The target was the UPF0125 protein A9E74_00569 from Pseudomonadota.

Target sequence: MEPVNAKLITVEIAYALPDEQVILSLEVPDNTTVEQAVKRSGILERYPQINIEKDKVGIFGKICKMDATLSHKDRIEIYRPLIADPKESRRQKAEMEKKNKTAEAAND

Starting binder: SYYEYYKSFDAESIIYHINFIIDFYAHQPNLIKDMELFEALYDVATEKISEEKDKEIKEDLKDIRKALKEFVKKNQ

A model of the two together, with the target as the first chain:
Amino acid sequence: MEPVNAKLITVEIAYALPDEQVILSLEVPDNTTVEQAVKRSGILERYPQINIEKDKVGIFGKICKMDATLSHKDRIEIYRPLIADPKESRRQKAEMEKKNKTAEAAND
Amino acid sequence: SYYEYYKSFDAESIIYHINFIIDFYAHQPNLIKDMELFEALYDVATEKISEEKDKEIKEDLKDIRKALKEFVKKNQ
């Protein structure tokens, strides 16, 4: 019921894809967690492929838990899944998406 | 320095962060002025490869280090 009116901090949320990147800036209470900031930023609605349950996040390049608290001027990085995920790697081999692999080999 | 900062990170953080860095700078080559950052990440990845015992993590480190080198070379 009582609003949290303690000190506000500024944090950024960055998400990078091969063809675009985004940095969102927002002000949050100084007791805000990574998860809370990500949910408040609107980035999940903009990029529905982000799976907050599975995707890793970091602060200035160091992976952290979603319940980690933030400091002023922290930058949260939301990471894409790596193909090295053993379960995902097995699925990809079974599908054999040769067309995409051929196009990527000629990438530039 | 970037190297001192990153050398304390775990291998998983290095892998994900390098992948993030490549995507982040892919369409902003004029922002690739900070060669110290890329060289530090490359050197840290090399150190992590030498000490890593998990085969899959080691291969991920090798793959992402190679991708970083190719990215820097293409965007110089």
């Amino acid at each position: 019921m009582e609003p949290v009116n303690a000190k506000l901090i500024t944090v950024e949320i960055a998400y990078a894809l091969p063809d675009e990147q985004v940095i969102l800036s927002l002000e949050v209470p100084d007791n805000t967690t990574v998860e809370q900031a990500v949910k408040r930023s609107g980035i999940l609605e903009r990029y529905p492929q982000i799976n907050i349950e599975k995707d890793k996040v970091g602060i200035f390049g160091k992976i952290c838990k979603m319940d980690a608290t933030l400091s002023h001027k922290d930058r949260i990085e939301i990471y894409r899944p790596l193909i090295a995920d053993p379960k995902e790697s097995r699925r990809q081999k079974a599908e054999m998406e040769k067309k995409n692999k051929t196009a990527e080999a000629a990438n530039d | 320095s970037y190297y001192e900062y990153y050398k304390s990170f775990d291998a998983e953080s290095i892998i994900y962060h390098i992948n993030f860095i490549i995507d982040f700078y892919a369409h902003q080559p004029n922002l690739i002025k900070d060669m110290e950052l890329f060289e530090a990440l490359y050197d840290v990845a090399t150190e992590k490869i030498s000490e890593e015992k998990d085969k899959e993590i080691k291969e991920d480190l090798k793959d992402i280090r190679k991708a970083l080198k190719e990215f820097v070379k293409k965007n110089q």

All structures and binding outcomes here were computed, and none was tested experimentally.

## Trial 1: F9M, Y16F, F20W

Binder loop residue F9 lay against target G61 and K62. On binder helix 2, Y16 touched target K56, I63, Y79 and L82, while F20 covered A14, Y15, A16, E77 and Y79. After these changes, the binder was predicted to hold on far more loosely than the starting design, which remained the current lead. The pose shifted: M9 lost contact, F16 moved to target L82 and P86, and W20 took over Y16's old site. Tryptophan may have been too bulky for F20's place.

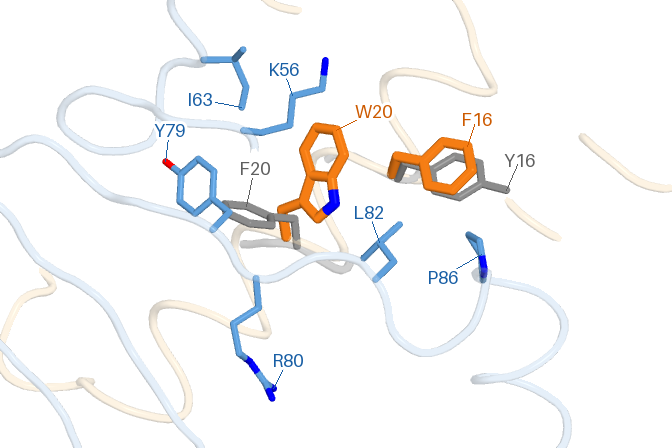
F20W and Y16F near target K56, I63, Y79 and L82, with the old binder laid onto the new pose (old side chains gray, new orange, target residues blue). Throughout, dashed lines are the polar contacts of just the one model drawn; only those that persist from model to model count as bonds in the text.

## Trial 2: Y5A, Y16I, H17N

Y5, on binder helix 1, hydrogen-bonded to the target's F60 backbone. Beside the binder's broadly engaged Y16, H17 touched target G61 and hydrogen-bonded to E77. Predicted affinity sank far below the current lead's. The variant could not be placed reliably, perhaps because shrinking three rings removed too much contact surface.

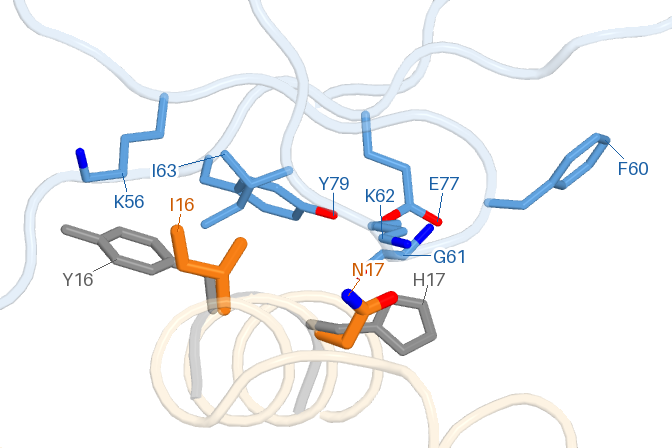
Y16I and H17N near target G61, I63, E77 and Y79, with the variant laid onto the earlier pose.

## Trial 3: H17N, H27K, N30K

Binder H17 reached target G61 and E77, while H27, further along helix 2, hydrogen-bonded to the target's P18 backbone and touched D19. Loop residue N30 had no stable partner. These changes yielded a much looser binder in the model. N17 kept only target G61, K27 merely grazed the surface and K30 stayed free. The lost hydrogen bonds probably contributed.

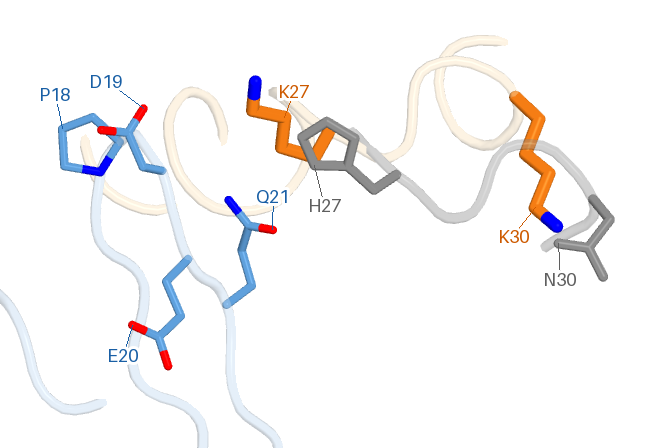
H27K and N30K with target P18, D19, E20 and Q21.

## Trial 4: H17Y, N19Q

Both changes were on binder helix 2, where H17 bonded to target E77 and N19 rested against L82. Against the current lead, the pair was predicted to be stronger, and it was carried forward. Y17 lay against target G61 and E77, and Q19 hydrogen-bonded to the R80 backbone. A larger ring and a longer amide apparently outweighed the lost bonds to target E77 and, from binder Y5, to F60.

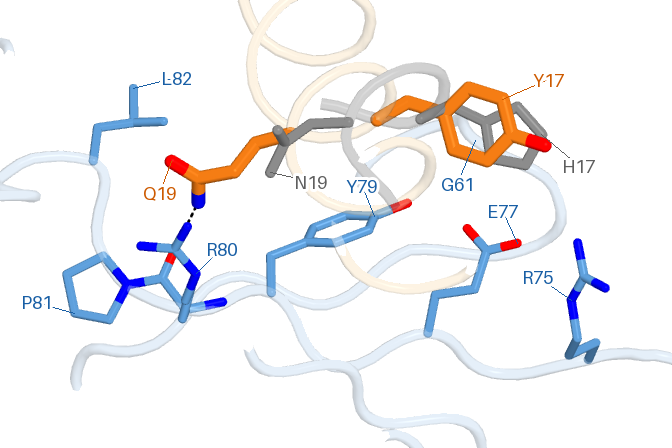
H17Y and N19Q with target G61, E77, R80 and L82.

## Trial 5: E12D, F24I, D60Y

On binder helix 2, E12 formed a salt bridge with target K56 and touched I63, while F24 covered A16, Q21 and I23. D60, on helix 4, brushed target L82 and K87. Once these changes were made, the modelled interaction was weakened. Y60 gained contacts with target L82 and P86 and backbone bonds to I83 and A84, but I24 lost I23, and D12 lost the salt bridge, probably because aspartate was too short.

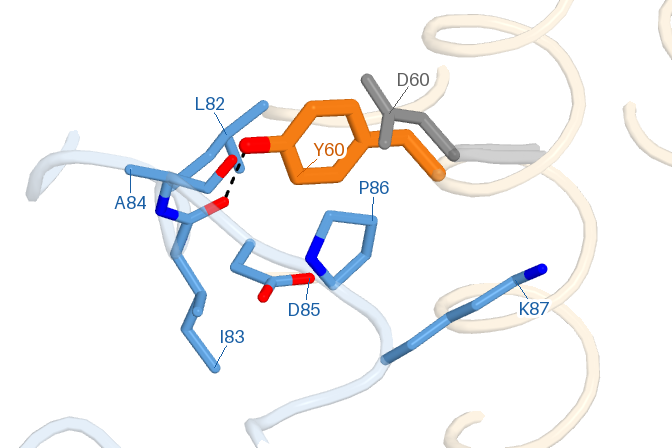
D60Y with target L82, I83, A84 and P86.

## Trial 6: S8D, F24L, H27G

Binder loop residue S8 had no stable partner, F24 covered target A16, Q21 and I23, and H27 by now only skimmed P18. This variant was predicted to be better able to bind and became the current lead. D8 stayed free, L24 kept only target I23, and binder D23 gained a backbone hydrogen bond with Q21. Smaller side chains may have let this end of helix 2 settle closer.

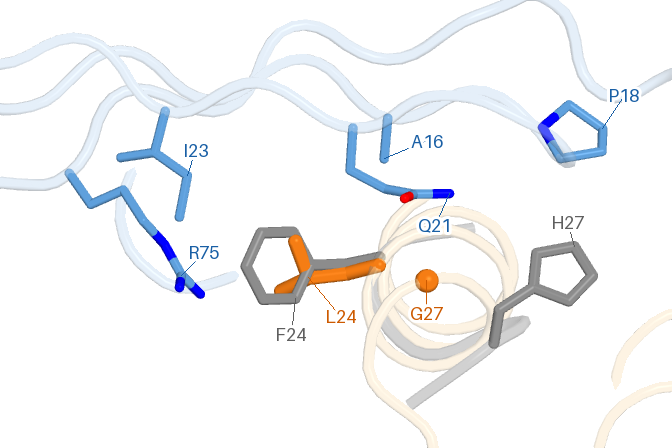
F24L and H27G with target A16, P18, Q21 and I23.

## Trial 7: E12L, Y17Q, E56G

Binder E12 paired with target K56, Y17 lay across F60, G61 and E77, and E56 on helix 4 had no lasting contact. After these changes, the binder was expected to grip more loosely than the current lead. L12 still touched target I63 but could not form a salt bridge, Q17 retained only G61, and G56 stayed free. Losing either the charge or the ring could explain the decline.

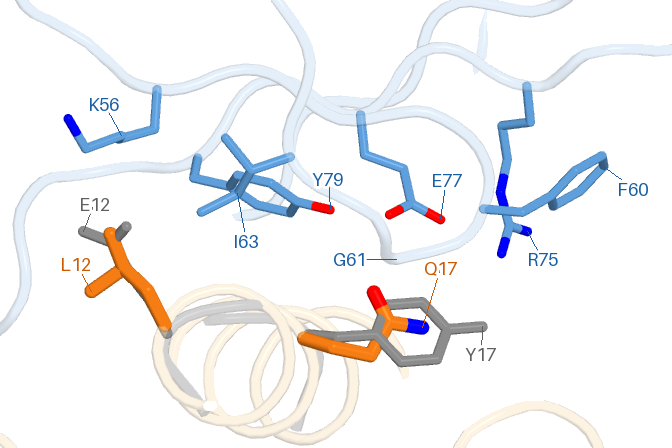
Y17Q and E12L with target K56, F60, G61, I63 and E77.

## Trial 8: Y6K, D10Y, Y16F

Y6, on binder helix 1, grazed target F60, loop residue D10 was free, and Y16 touched K56, I63, Y79 and L82. Computed affinity fell well below the current lead's. F16 kept the same partners, and neither K6 nor Y10 engaged. However, binder F9 lost target K62, and E12 and S13 lost I63. The neighbouring segment seemed to have loosened, though which change caused this was unclear.

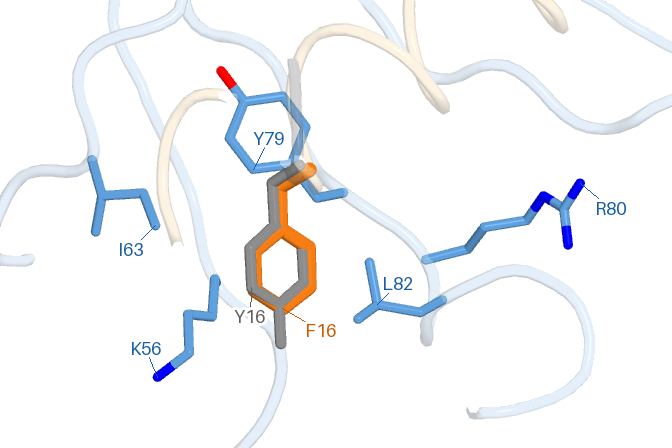
Y16F with target K56, I63, Y79 and L82.

## Trial 9: Y17H, Q19N, E56D

Two changes restored starting residues: binder Y17 had covered target F60, G61 and E77, and Q19 had bonded to the R80 backbone and touched L82. Binder E56 was unengaged. The set yielded a looser predicted binder. H17 regained its bond to target E77 but lost F60, N19 hardly reached the surface, and D56 found no partner. This again suggested that the larger pair fitted better.

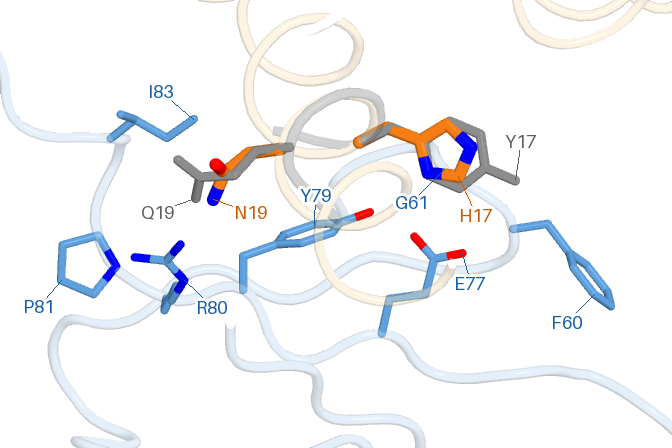
Y17H and Q19N with target F60, G61, E77 and R80.

## Trial 10: F9I, F20I, L24I

Binder F9 lay on target G61 and K62, F20 spanned A14, A16, E77 and Y79, and L24 touched I23. Compared with the current lead, the variant was computed to be much weaker. I9 kept only target G61, I20 lost both alanines and I24 lost I23. Binder E12 and Q19 also lost their bonds to target K56 and R80. Isoleucine, branched near the backbone, probably lacked the reach and flat face of phenylalanine.

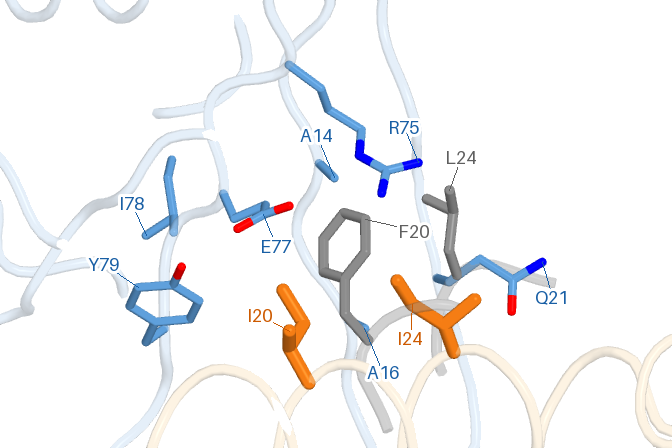
F20I and L24I with target A14, A16, Q21, E77 and Y79.

## Trial 11: Y16I, Y17F, K55E

Binder Y16 touched target K56, I63, Y79 and L82, and Y17 covered F60, G61 and E77. K55, on helix 4, had no stable partner. With these changes made, the predicted interaction was badly undermined. F17 kept its partners and E55 stayed free, but I16 lost target I63, and binder S13 and Q19 lost their bonds to the target backbone. The smaller residue at 16 may have unseated the helix.

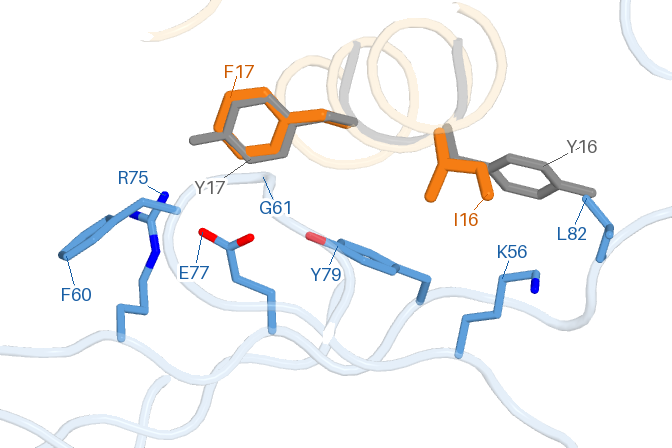
Y17F and Y16I near target K56, F60, E77 and Y79, with the old binder laid onto the new pose.

## Trial 12: Y17L, Q19E, D23K

Along binder helix 2, Y17 covered target F60, G61 and E77, and Q19 bonded to the R80 backbone. D23 formed a salt bridge with R80 and touched target A16, L17 and P18. The variant was predicted to be far less able to bind, and no trustworthy placement emerged. Plausibly, K23 repelled target R80, while E19 lacked glutamine's hydrogen-bond donor.

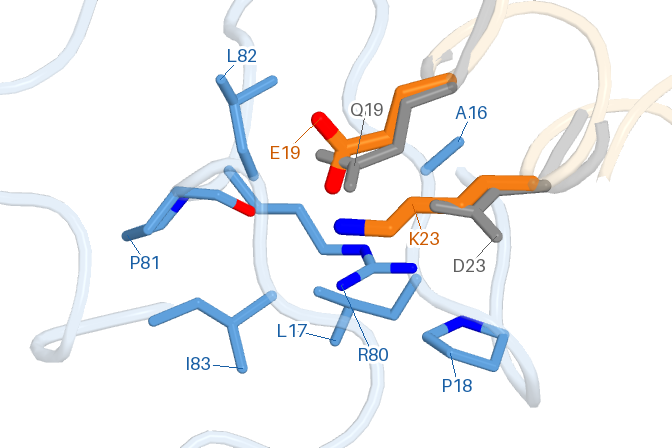
D23K and Q19E near target A16, P18, R80 and L82, with the variant laid onto the earlier pose.

## Trial 13: L31P, E56D, D60N

Binder loop residue L31 and helix 4 residue E56 had no steady partners, and D60 just brushed target L82. After these changes, the modelled binder held on more tightly and became the current lead. P31 stayed free, D56 formed a salt bridge with target R90, N60 met P86, and binder Q19 gained a bond to the I83 backbone. Since D56 had found no partner in trial 9, its salt bridge probably depended on the accompanying residues.

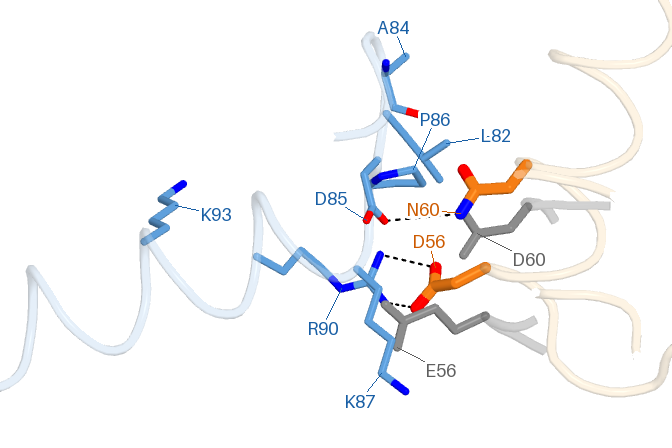
E56D and D60N with target L82, P86 and R90.

## Trial 14: F20I, N60G, D63S

Binder F20 spanned target A14, A16, E77 and Y79. On helix 4, N60 touched target P86 and D63 grazed A84. Predicted affinity dropped far below the current lead's. I20 again lost both target alanines, G60 lost P86 and S63 remained marginal. The binder had probably lost support on both helices.

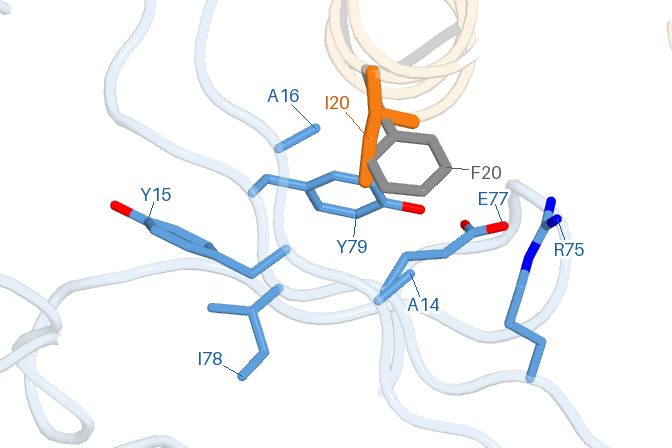
F20I with target A14, A16, E77 and Y79.

## Trial 15: E12F, F20I, A26V

On binder helix 2, E12 paired with target K56, F20 covered the patch around A14 and A16, and A26 skimmed P18 and Q21. These changes yielded a much looser binder in the prediction. V26 gained a backbone bond with target Q21, but F12 touched P86 instead of K56, and I20 kept only E77 and Y79. Binder S13 and Q19 lost bonds to the target backbone too. F20I was never tested alone, but its repeated loss of the alanines made it a likely contributor.

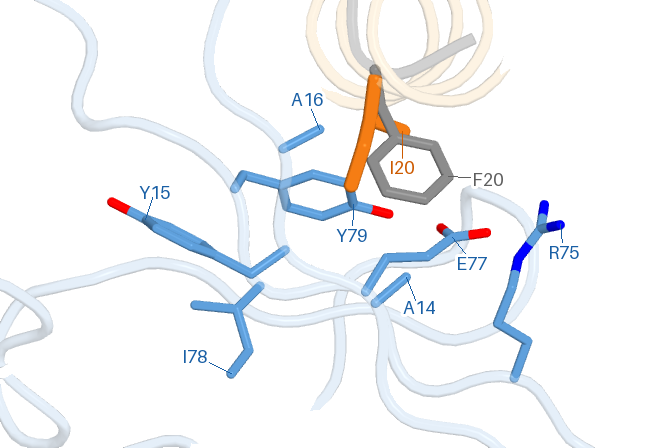
F20I with target A14, Y15, A16, E77 and Y79.

## Trial 16: S13I, D23S, E59R

Binder S13 hydrogen-bonded to the target's I63 backbone, and D23 paired with R80 while touching A16, L17 and P18. E59, on helix 4, grazed target P86. Against the current lead, the variant was predicted to be far weaker. I13 touched target I63 without bonding, S23 kept A16 but only hydrogen-bonded to R80, and R59 was free. Binder E12 also lost target K56, so the erosion of polar anchors was the likely cause.

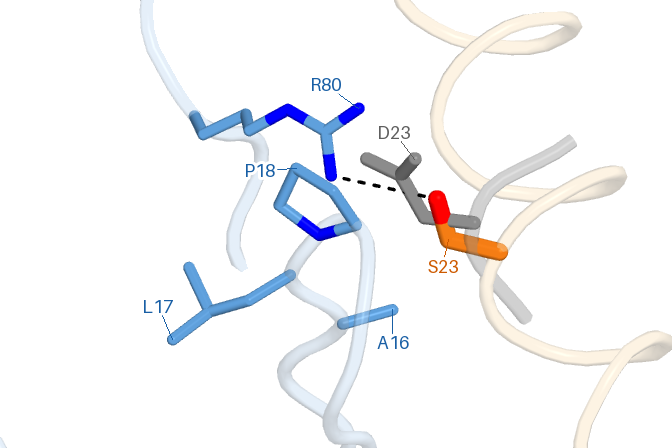
D23S with target A16, L17, P18 and R80.

## What the target wants

The best design came from trial 13 and carried S8D, H17Y, N19Q, F24L, H27G, L31P, E56D and D60N. It had a confidently modelled interface and was predicted to bind far better than the start.

Final binder: SYYEYYKDFDAESIIYYIQFIIDLYAGQPNPIKDMELFEALYDVATEKISEEKDKDIKENLKDIRKALKEFVKKNQ

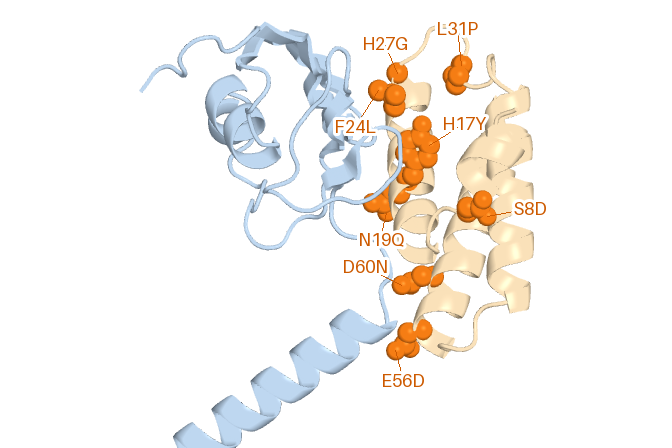
The final complex, with the target pale blue, the binder pale orange and side chains that differ from the start as orange spheres.

Changes always came in groups, so individual preferences remain inferences. The predictions favored an aromatic core on binder helix 2: Y16 against target K56, I63, Y79 and L82, Y17 against G61 and E77, and F20 across A14, A16, E77 and Y79. Binder F9 added cover over target G61 and K62, as did I15 over L82.

Around this core, they favored acids facing the target's basic residues: binder E12 with K56, D23 with R80 and D56 with R90. They also favored a small hydroxyl at binder 13 for the target's I63 backbone, and glutamine at 19 for the backbone of R80, P81 and I83. Binder N60 suited target P86, and positions 24 and 27 tolerated smaller residues.

The predictions argued against replacing Y16 or F20, even with other aromatics, and against shrinking Y17 or Q19, shortening or neutralizing E12, or removing the negative charge at 23. New peripheral contacts did not make up for losing these anchors.